A nanobody against a bacterial GrpB family protein, mutation by mutation

A phenylalanine on a loop of the target, a bacterial GrpB family protein, lay where all three antigen-binding loops (CDRs) of the starting nanobody met. The structures and binding outcomes described here were computational predictions, and none was measured.

Target sequence: MAAPRFRDCLAKPIIDILAVVRSLGELDARSDAMMALGYEPMGEFGIAGRRFFAKGGAIHRTHHIHAYELGHVEIAAHLDFRDYLRAHPGQARRYADRKARLAEQHRHDIEAYIAGKGPLVKELLESARQWRGA

Starting nanobody: EVQLVESGGGLVQPGGSLRLSCAASDYTISTYDMGWYRQAPGKGREFVAAIYWNGSTEYADSVKGRFTISRDNSKNTVYLQMNSLRAEDTAVYYCAAYIPGLLDRLYWGQGTQVTVSS

Residues are numbered sequentially along each chain, without an antibody numbering scheme. That phenylalanine was the target's F45, contacted by the binder's T31, Y32, W53 and P100. Elsewhere, the binder's framework and CDR2 met the target's F6 and R7, while CDR3 reached helical residues including F81, I114 and L125. Each variant was made from the best design so far, the incumbent, and compared with it.

The first variant carried E58G in CDR2, and predicted affinity increased. The glutamate had formed a salt bridge with the target's R5 and rested against R7 and I59, whereas glycine only grazed the target's H108. The nanobody shifted, and its framework residue Y37 left the target's F6 to hydrogen-bond with D109 and the backbone of I110 and E111. Removing the side chain probably allowed a new placement worth more than the salt bridge. This variant became the incumbent.

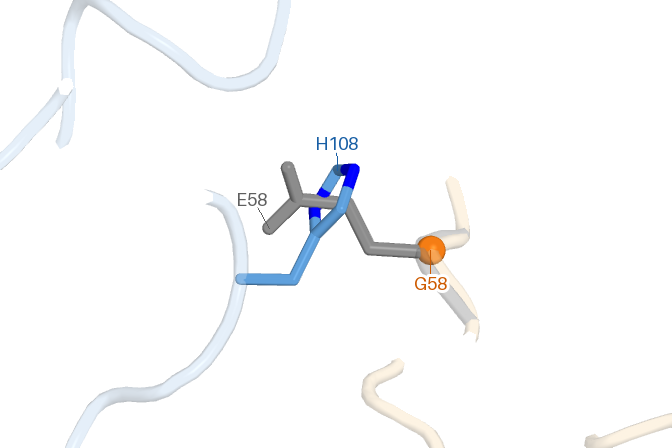
E58G near the target's H108, with the old binder laid onto the new pose, the old side chain gray, the new one orange and target residues blue. The close-ups each come from a single predicted structure, whose polar contacts are dashed; a bond that most other predictions lack is treated as absent in the text.

With L106I in CDR3, predicted affinity was essentially unchanged. Leucine had lain against the target's I110, E111 and I114, and isoleucine retained E111 and I114. A similarly sized aliphatic group apparently served about as well, and the incumbent stayed.

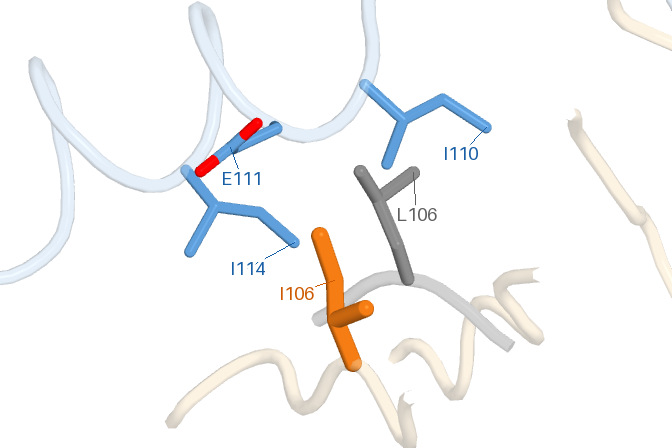
L106I beside the target's I110, E111 and I114.

L106F, at the same position, decreased predicted affinity. The ring kept the target's E111 and I114 but exchanged I110 for F6. The nanobody also moved, breaking the hydrogen bonds from its Y37 to the target's D109, I110 and E111. The extra bulk may have pushed it out of a favorable position, and leucine was kept.

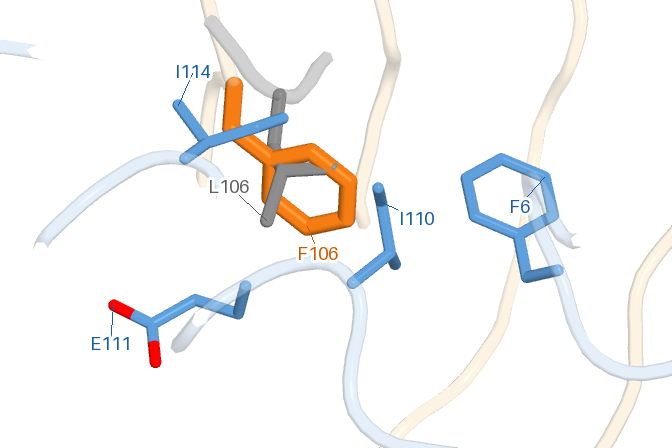
L106F with the target's F6, I110, E111 and I114.

G101L in CDR3 brought a large decrease in predicted affinity. Glycine had made only glancing contact with the target's I47 and R50, and with leucine the complex could not be modelled reliably. The loop may have needed the small size of glycine, or the backbone angles it allows. The mutation was dropped.

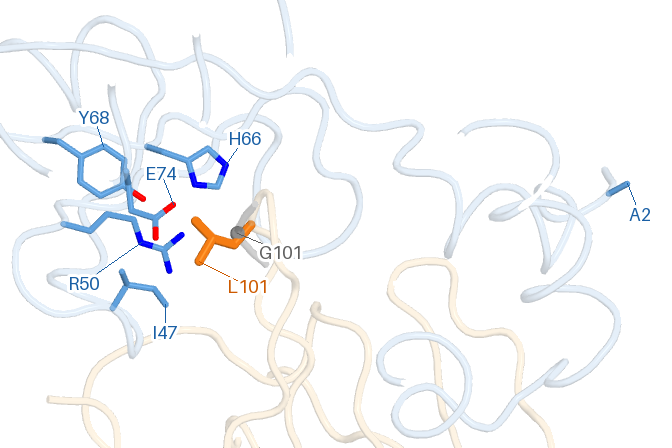
G101L among the target's I47, R50, H66, Y68 and E74.

Y32W in CDR1 left predicted affinity about level. Tyrosine had contacted the target's M42, F45 and F52, while tryptophan held only F45. An aromatic ring against F45 was perhaps sufficient, but enlarging it offered no advantage, so tyrosine remained.

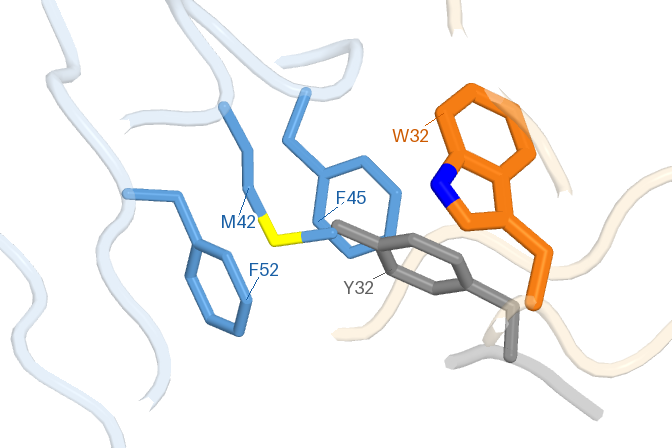
Y32W next to the target's M42, F45 and F52.

When G58S was introduced in CDR2, predicted affinity decreased. Glycine had brushed the target's H108, but serine found no consistent partner. The binder shifted, its Y37 lost hydrogen bonds to the target's D109 and I110, and its F47 came away from D109. Even a small side chain here seemed to disturb the framework's fit, and glycine stayed.

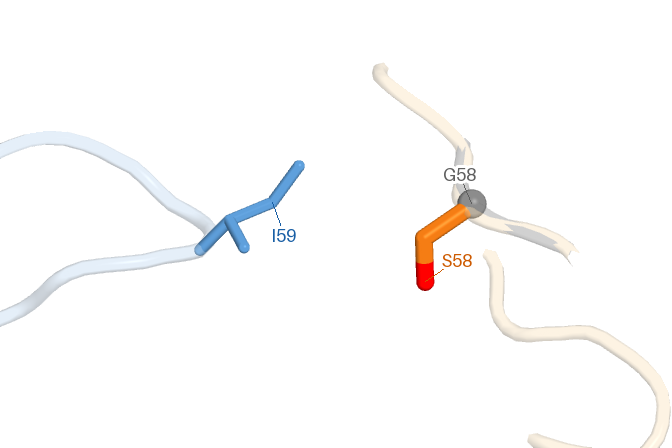
G58S near the target's I59, with the old binder laid onto the new pose.

L103F in CDR3 made no appreciable difference to predicted affinity. Like leucine, phenylalanine lay on the target's V121 and K122. It also reached the target's L125, but the binder's neighboring L102 lost that same contact. This exchange may explain why the larger group brought no net benefit, and it was not adopted.

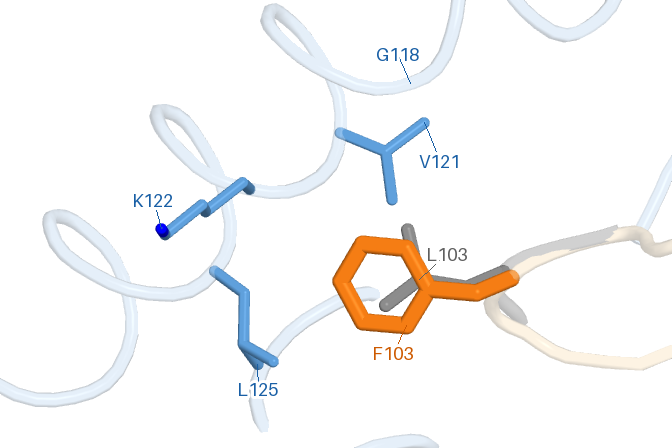
L103F against the target's G118, V121, K122 and L125.

One variant combined T57M in CDR2 with P100T and L102G in CDR3, and predicted affinity decreased sharply. T57 had scarcely met the target's H108. P100, however, had sat against the target's F45 and F52 with a backbone hydrogen bond to R50, and L102 had nestled among the target's A77, H78, F81 and L125. No dependable binding arrangement emerged for the variant. Loss of hydrophobic packing and altered loop shape were plausible causes, though no single mutation could be blamed. All were discarded.

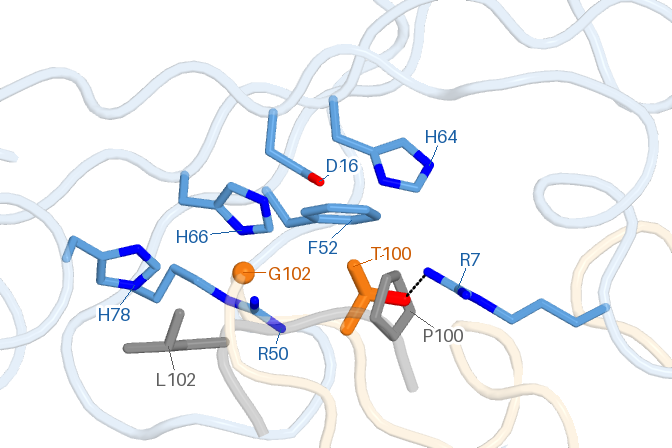
P100T and L102G, with target residues including R50, F52, H64, H66 and H78.

Predicted affinity held steady with D33E in CDR1. Both aspartate and glutamate lay at the edge of contact with the target's I110, so lengthening the acidic side chain found no new partner. The incumbent was retained.

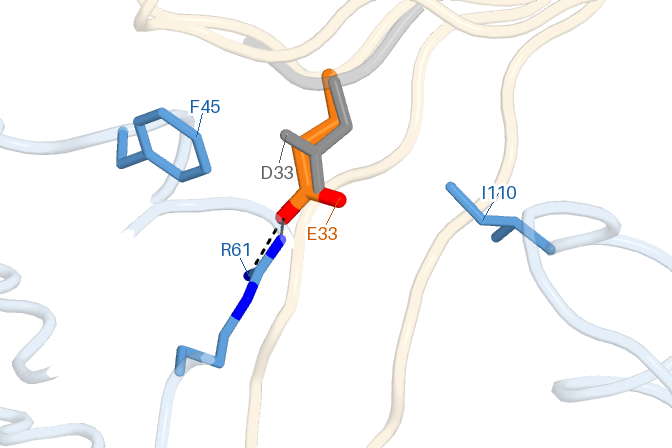
D33E near the target's F45, R61 and I110, with the old binder laid onto the new pose.

W53Y in CDR2 increased predicted affinity. Tryptophan had contacted the target's A11 and R61, and tyrosine kept only R61. The new contacts appeared in CDR1, where the binder's T28 met the target's M42 and F45, and its I29 also met F45. The smaller ring may have let the adjacent loop settle closer. This variant, carrying E58G and W53Y, became the incumbent.

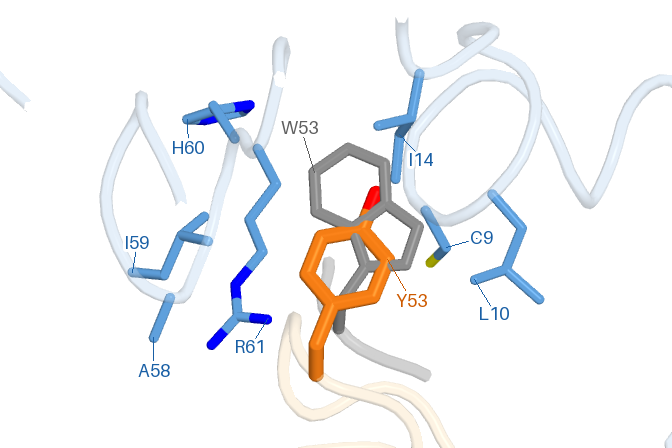
W53Y with target residues including L10, A58, I59, H60 and R61.

Together, Y32M in CDR1, Y53R in CDR2 and L103V in CDR3 decreased predicted affinity. In this incumbent, Y32 had contacted the target's F45 and R61 and hydrogen-bonded to H64; methionine kept only F45. Arginine made no lasting contact where Y53 had rested on the target's R61, possibly because like charges repel. Valine fell short of leucine's packing on the target's V121 and K122. With losses at every mutated position, the cause could not be singled out, and the set was rejected.

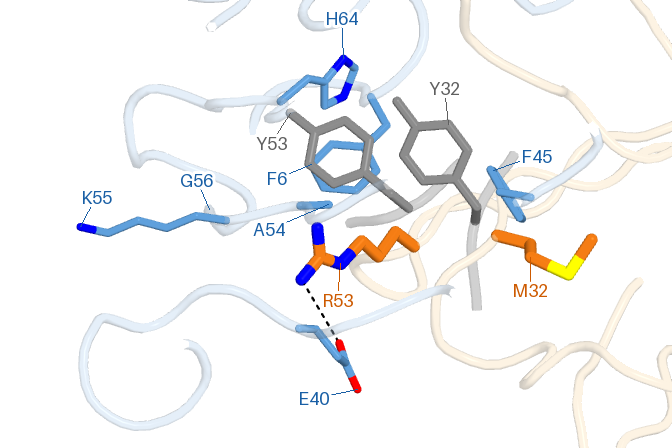
Y53R and Y32M, with target residues including E40, F45, A54 and H64.

Predicted affinity also decreased for Y53F and G58Y in CDR2 combined with L103P in CDR3. Phenylalanine added the target's E40, M42, F45 and A58 to the existing R61 contact, and Y58 pressed against the target's H108, which glycine had only skimmed. Proline gave up leucine's firm contact with the target's V121 and K122. The nanobody shifted, and its T28 and I29 left the target's F45. More contact at some positions thus did not ensure a better design, although the individual effects were unresolved. The incumbent stood.

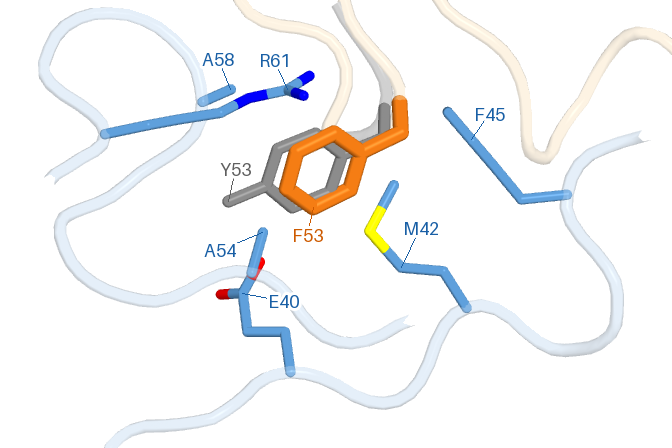
Y53F among the target's E40, M42, F45, A58 and R61, with the old binder laid onto the new pose.

The next variant joined Y52R in CDR2 to L103T and R105K in CDR3, and predicted affinity went down. Y52 had lain against the target's L10 and H108 and hydrogen-bonded to H108, whereas arginine merely brushed F6. Threonine only skirted the target's V121 and L125, and lysine remained as peripheral as R105 had been. The lost aromatic and aliphatic packing offered a likely explanation, but neither change was isolated. None was kept.

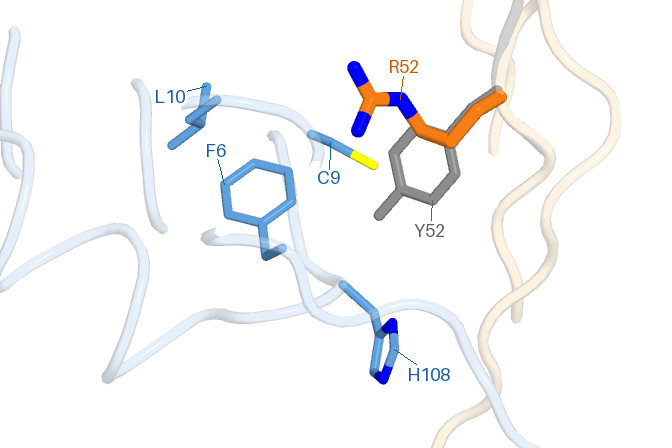
Y52R beside the target's F6, C9, L10 and H108.

L102T in CDR3 caused a large decrease in predicted affinity. Leucine had occupied the pocket formed by the target's A77, H78, F81 and L125. Threonine kept A77 and L125 and gained a hydrogen bond to the target's E74, but lost H78 and F81. A polar bond was apparently a poor substitute for filling this largely hydrophobic pocket, so leucine stayed.

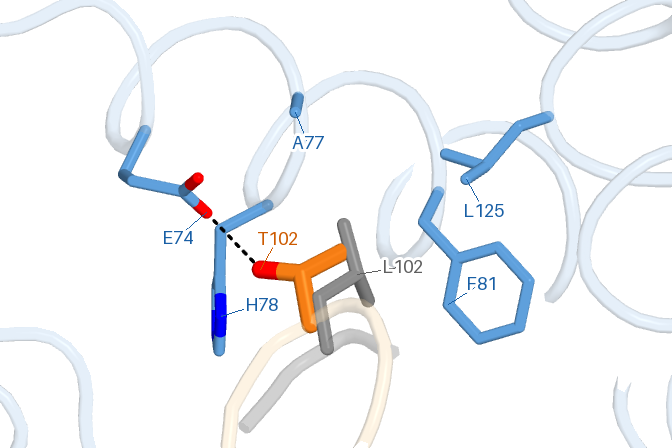
L102T among the target's E74, A77, H78, F81 and L125.

With P100V in CDR3, predicted affinity fell. The backbone hydrogen bond to the target's R50 survived, but proline's packing against the target's F45, F52 and H64 disappeared. Since valine is also nonpolar, the result suggested that the ring's shape or its restraint on the backbone mattered. Proline was retained.

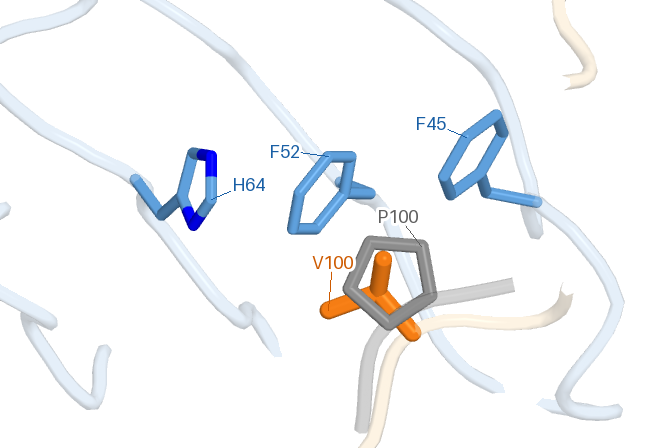
P100V next to the target's F45, F52 and H64.

G101D in CDR3 decreased predicted affinity. Glycine had lightly touched the target's I47, R50 and H66. Aspartate packed against I47 but brought its negative charge close to the target's E74. Repulsion may have contributed, although uncharged leucine had fared badly too, pointing to a broader need for glycine. The incumbent was unchanged.

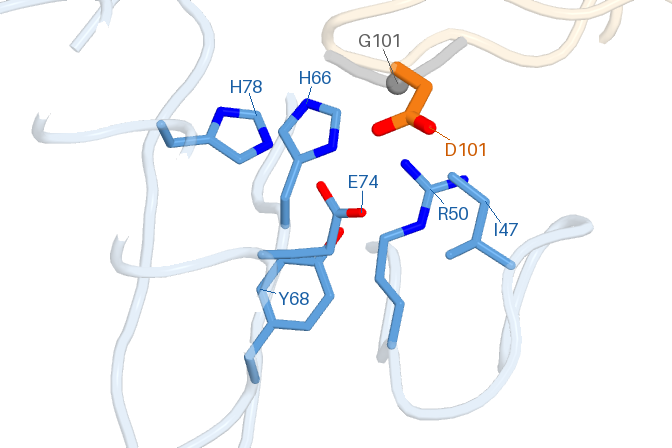
G101D with target residues including I47, R50, H66 and E74.

Y32M in CDR1 was then tested alone, and predicted affinity decreased. Methionine preserved contact with the target's F45 but lost R61 and the hydrogen bond to H64, while the binder's T28 and I29 also came off F45. Because tryptophan had been tolerated in an earlier incumbent, an aromatic ring seemed more important than tyrosine's particular hydroxyl. Tyrosine was kept.

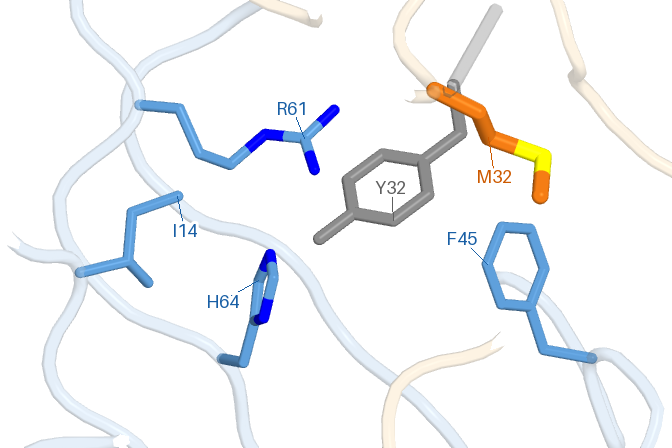
Y32M beside the target's I14, F45, R61 and H64.

Combining T31R in CDR1 with Y52W and N54W in CDR2 increased predicted affinity. T31 had hardly reached the target's M42, whereas arginine lay along E40 and M42, formed a salt bridge with E40 and made a backbone hydrogen bond to R61. W52 kept tyrosine's packing and hydrogen bond with the target's H108, while exchanging L10 for F6 and I110. W54 rested on the target's C9 and I59, where asparagine had made little contact. The binder's Y53 gained a hydrogen bond to the target's R61 backbone, although T28 and I29 lost their packing. Complementary charge and broader aromatic surfaces could both have helped, but the credit belonged to the set, which was carried forward.

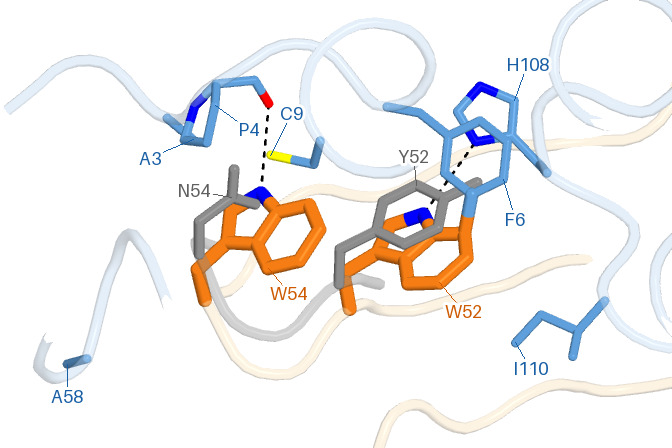
Y52W and N54W, with target residues including F6, C9, A58, H108 and I110.

This last incumbent was the best design overall, carrying T31R, Y52W, W53Y, N54W and E58G. Its predicted affinity was far higher than that of the starting nanobody, and its interface was modelled with confidence.

Final nanobody: EVQLVESGGGLVQPGGSLRLSCAASDYTISRYDMGWYRQAPGKGREFVAAIWYWGSTGYADSVKGRFTISRDNSKNTVYLQMNSLRAEDTAVYYCAAYIPGLLDRLYWGQGTQVTVSS

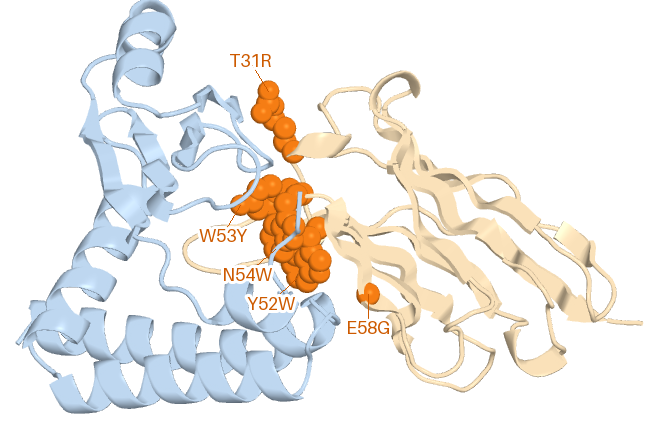
The whole final complex, with the target pale blue, the binder pale orange and side chains that differ from the start shown as orange spheres.

For this target, the predictions favored a CDR3 anchored by P100 against the target's F45 and F52, glycine at 101, and L102 in the pocket of the target's A77, H78, F81 and L125. Binder position 103 accepted leucine or phenylalanine over the target's V121 and K122, while 106 suited leucine or isoleucine against the target's I114. The binder's D104 and R45 paired with the target's K117 and E111, respectively, though neither was tested.

Beyond CDR3, the predictions favored an aromatic residue at binder position 32 against the target's F45, tyrosine over tryptophan at 53 beside the target's R61, and glycine at 58, which accompanied hydrogen bonding from the binder's Y37 to the target's D109 to E111 stretch. Arginine at 31, facing the target's E40, and tryptophans at 52 and 54, facing its H108 and I59, were supported as a group. The changes to avoid, on these predictions, were adding side chains at binder positions 58 or 101, replacing P100, putting a small or polar residue at 102, removing the ring at 32 and placing a bulky ring at 106.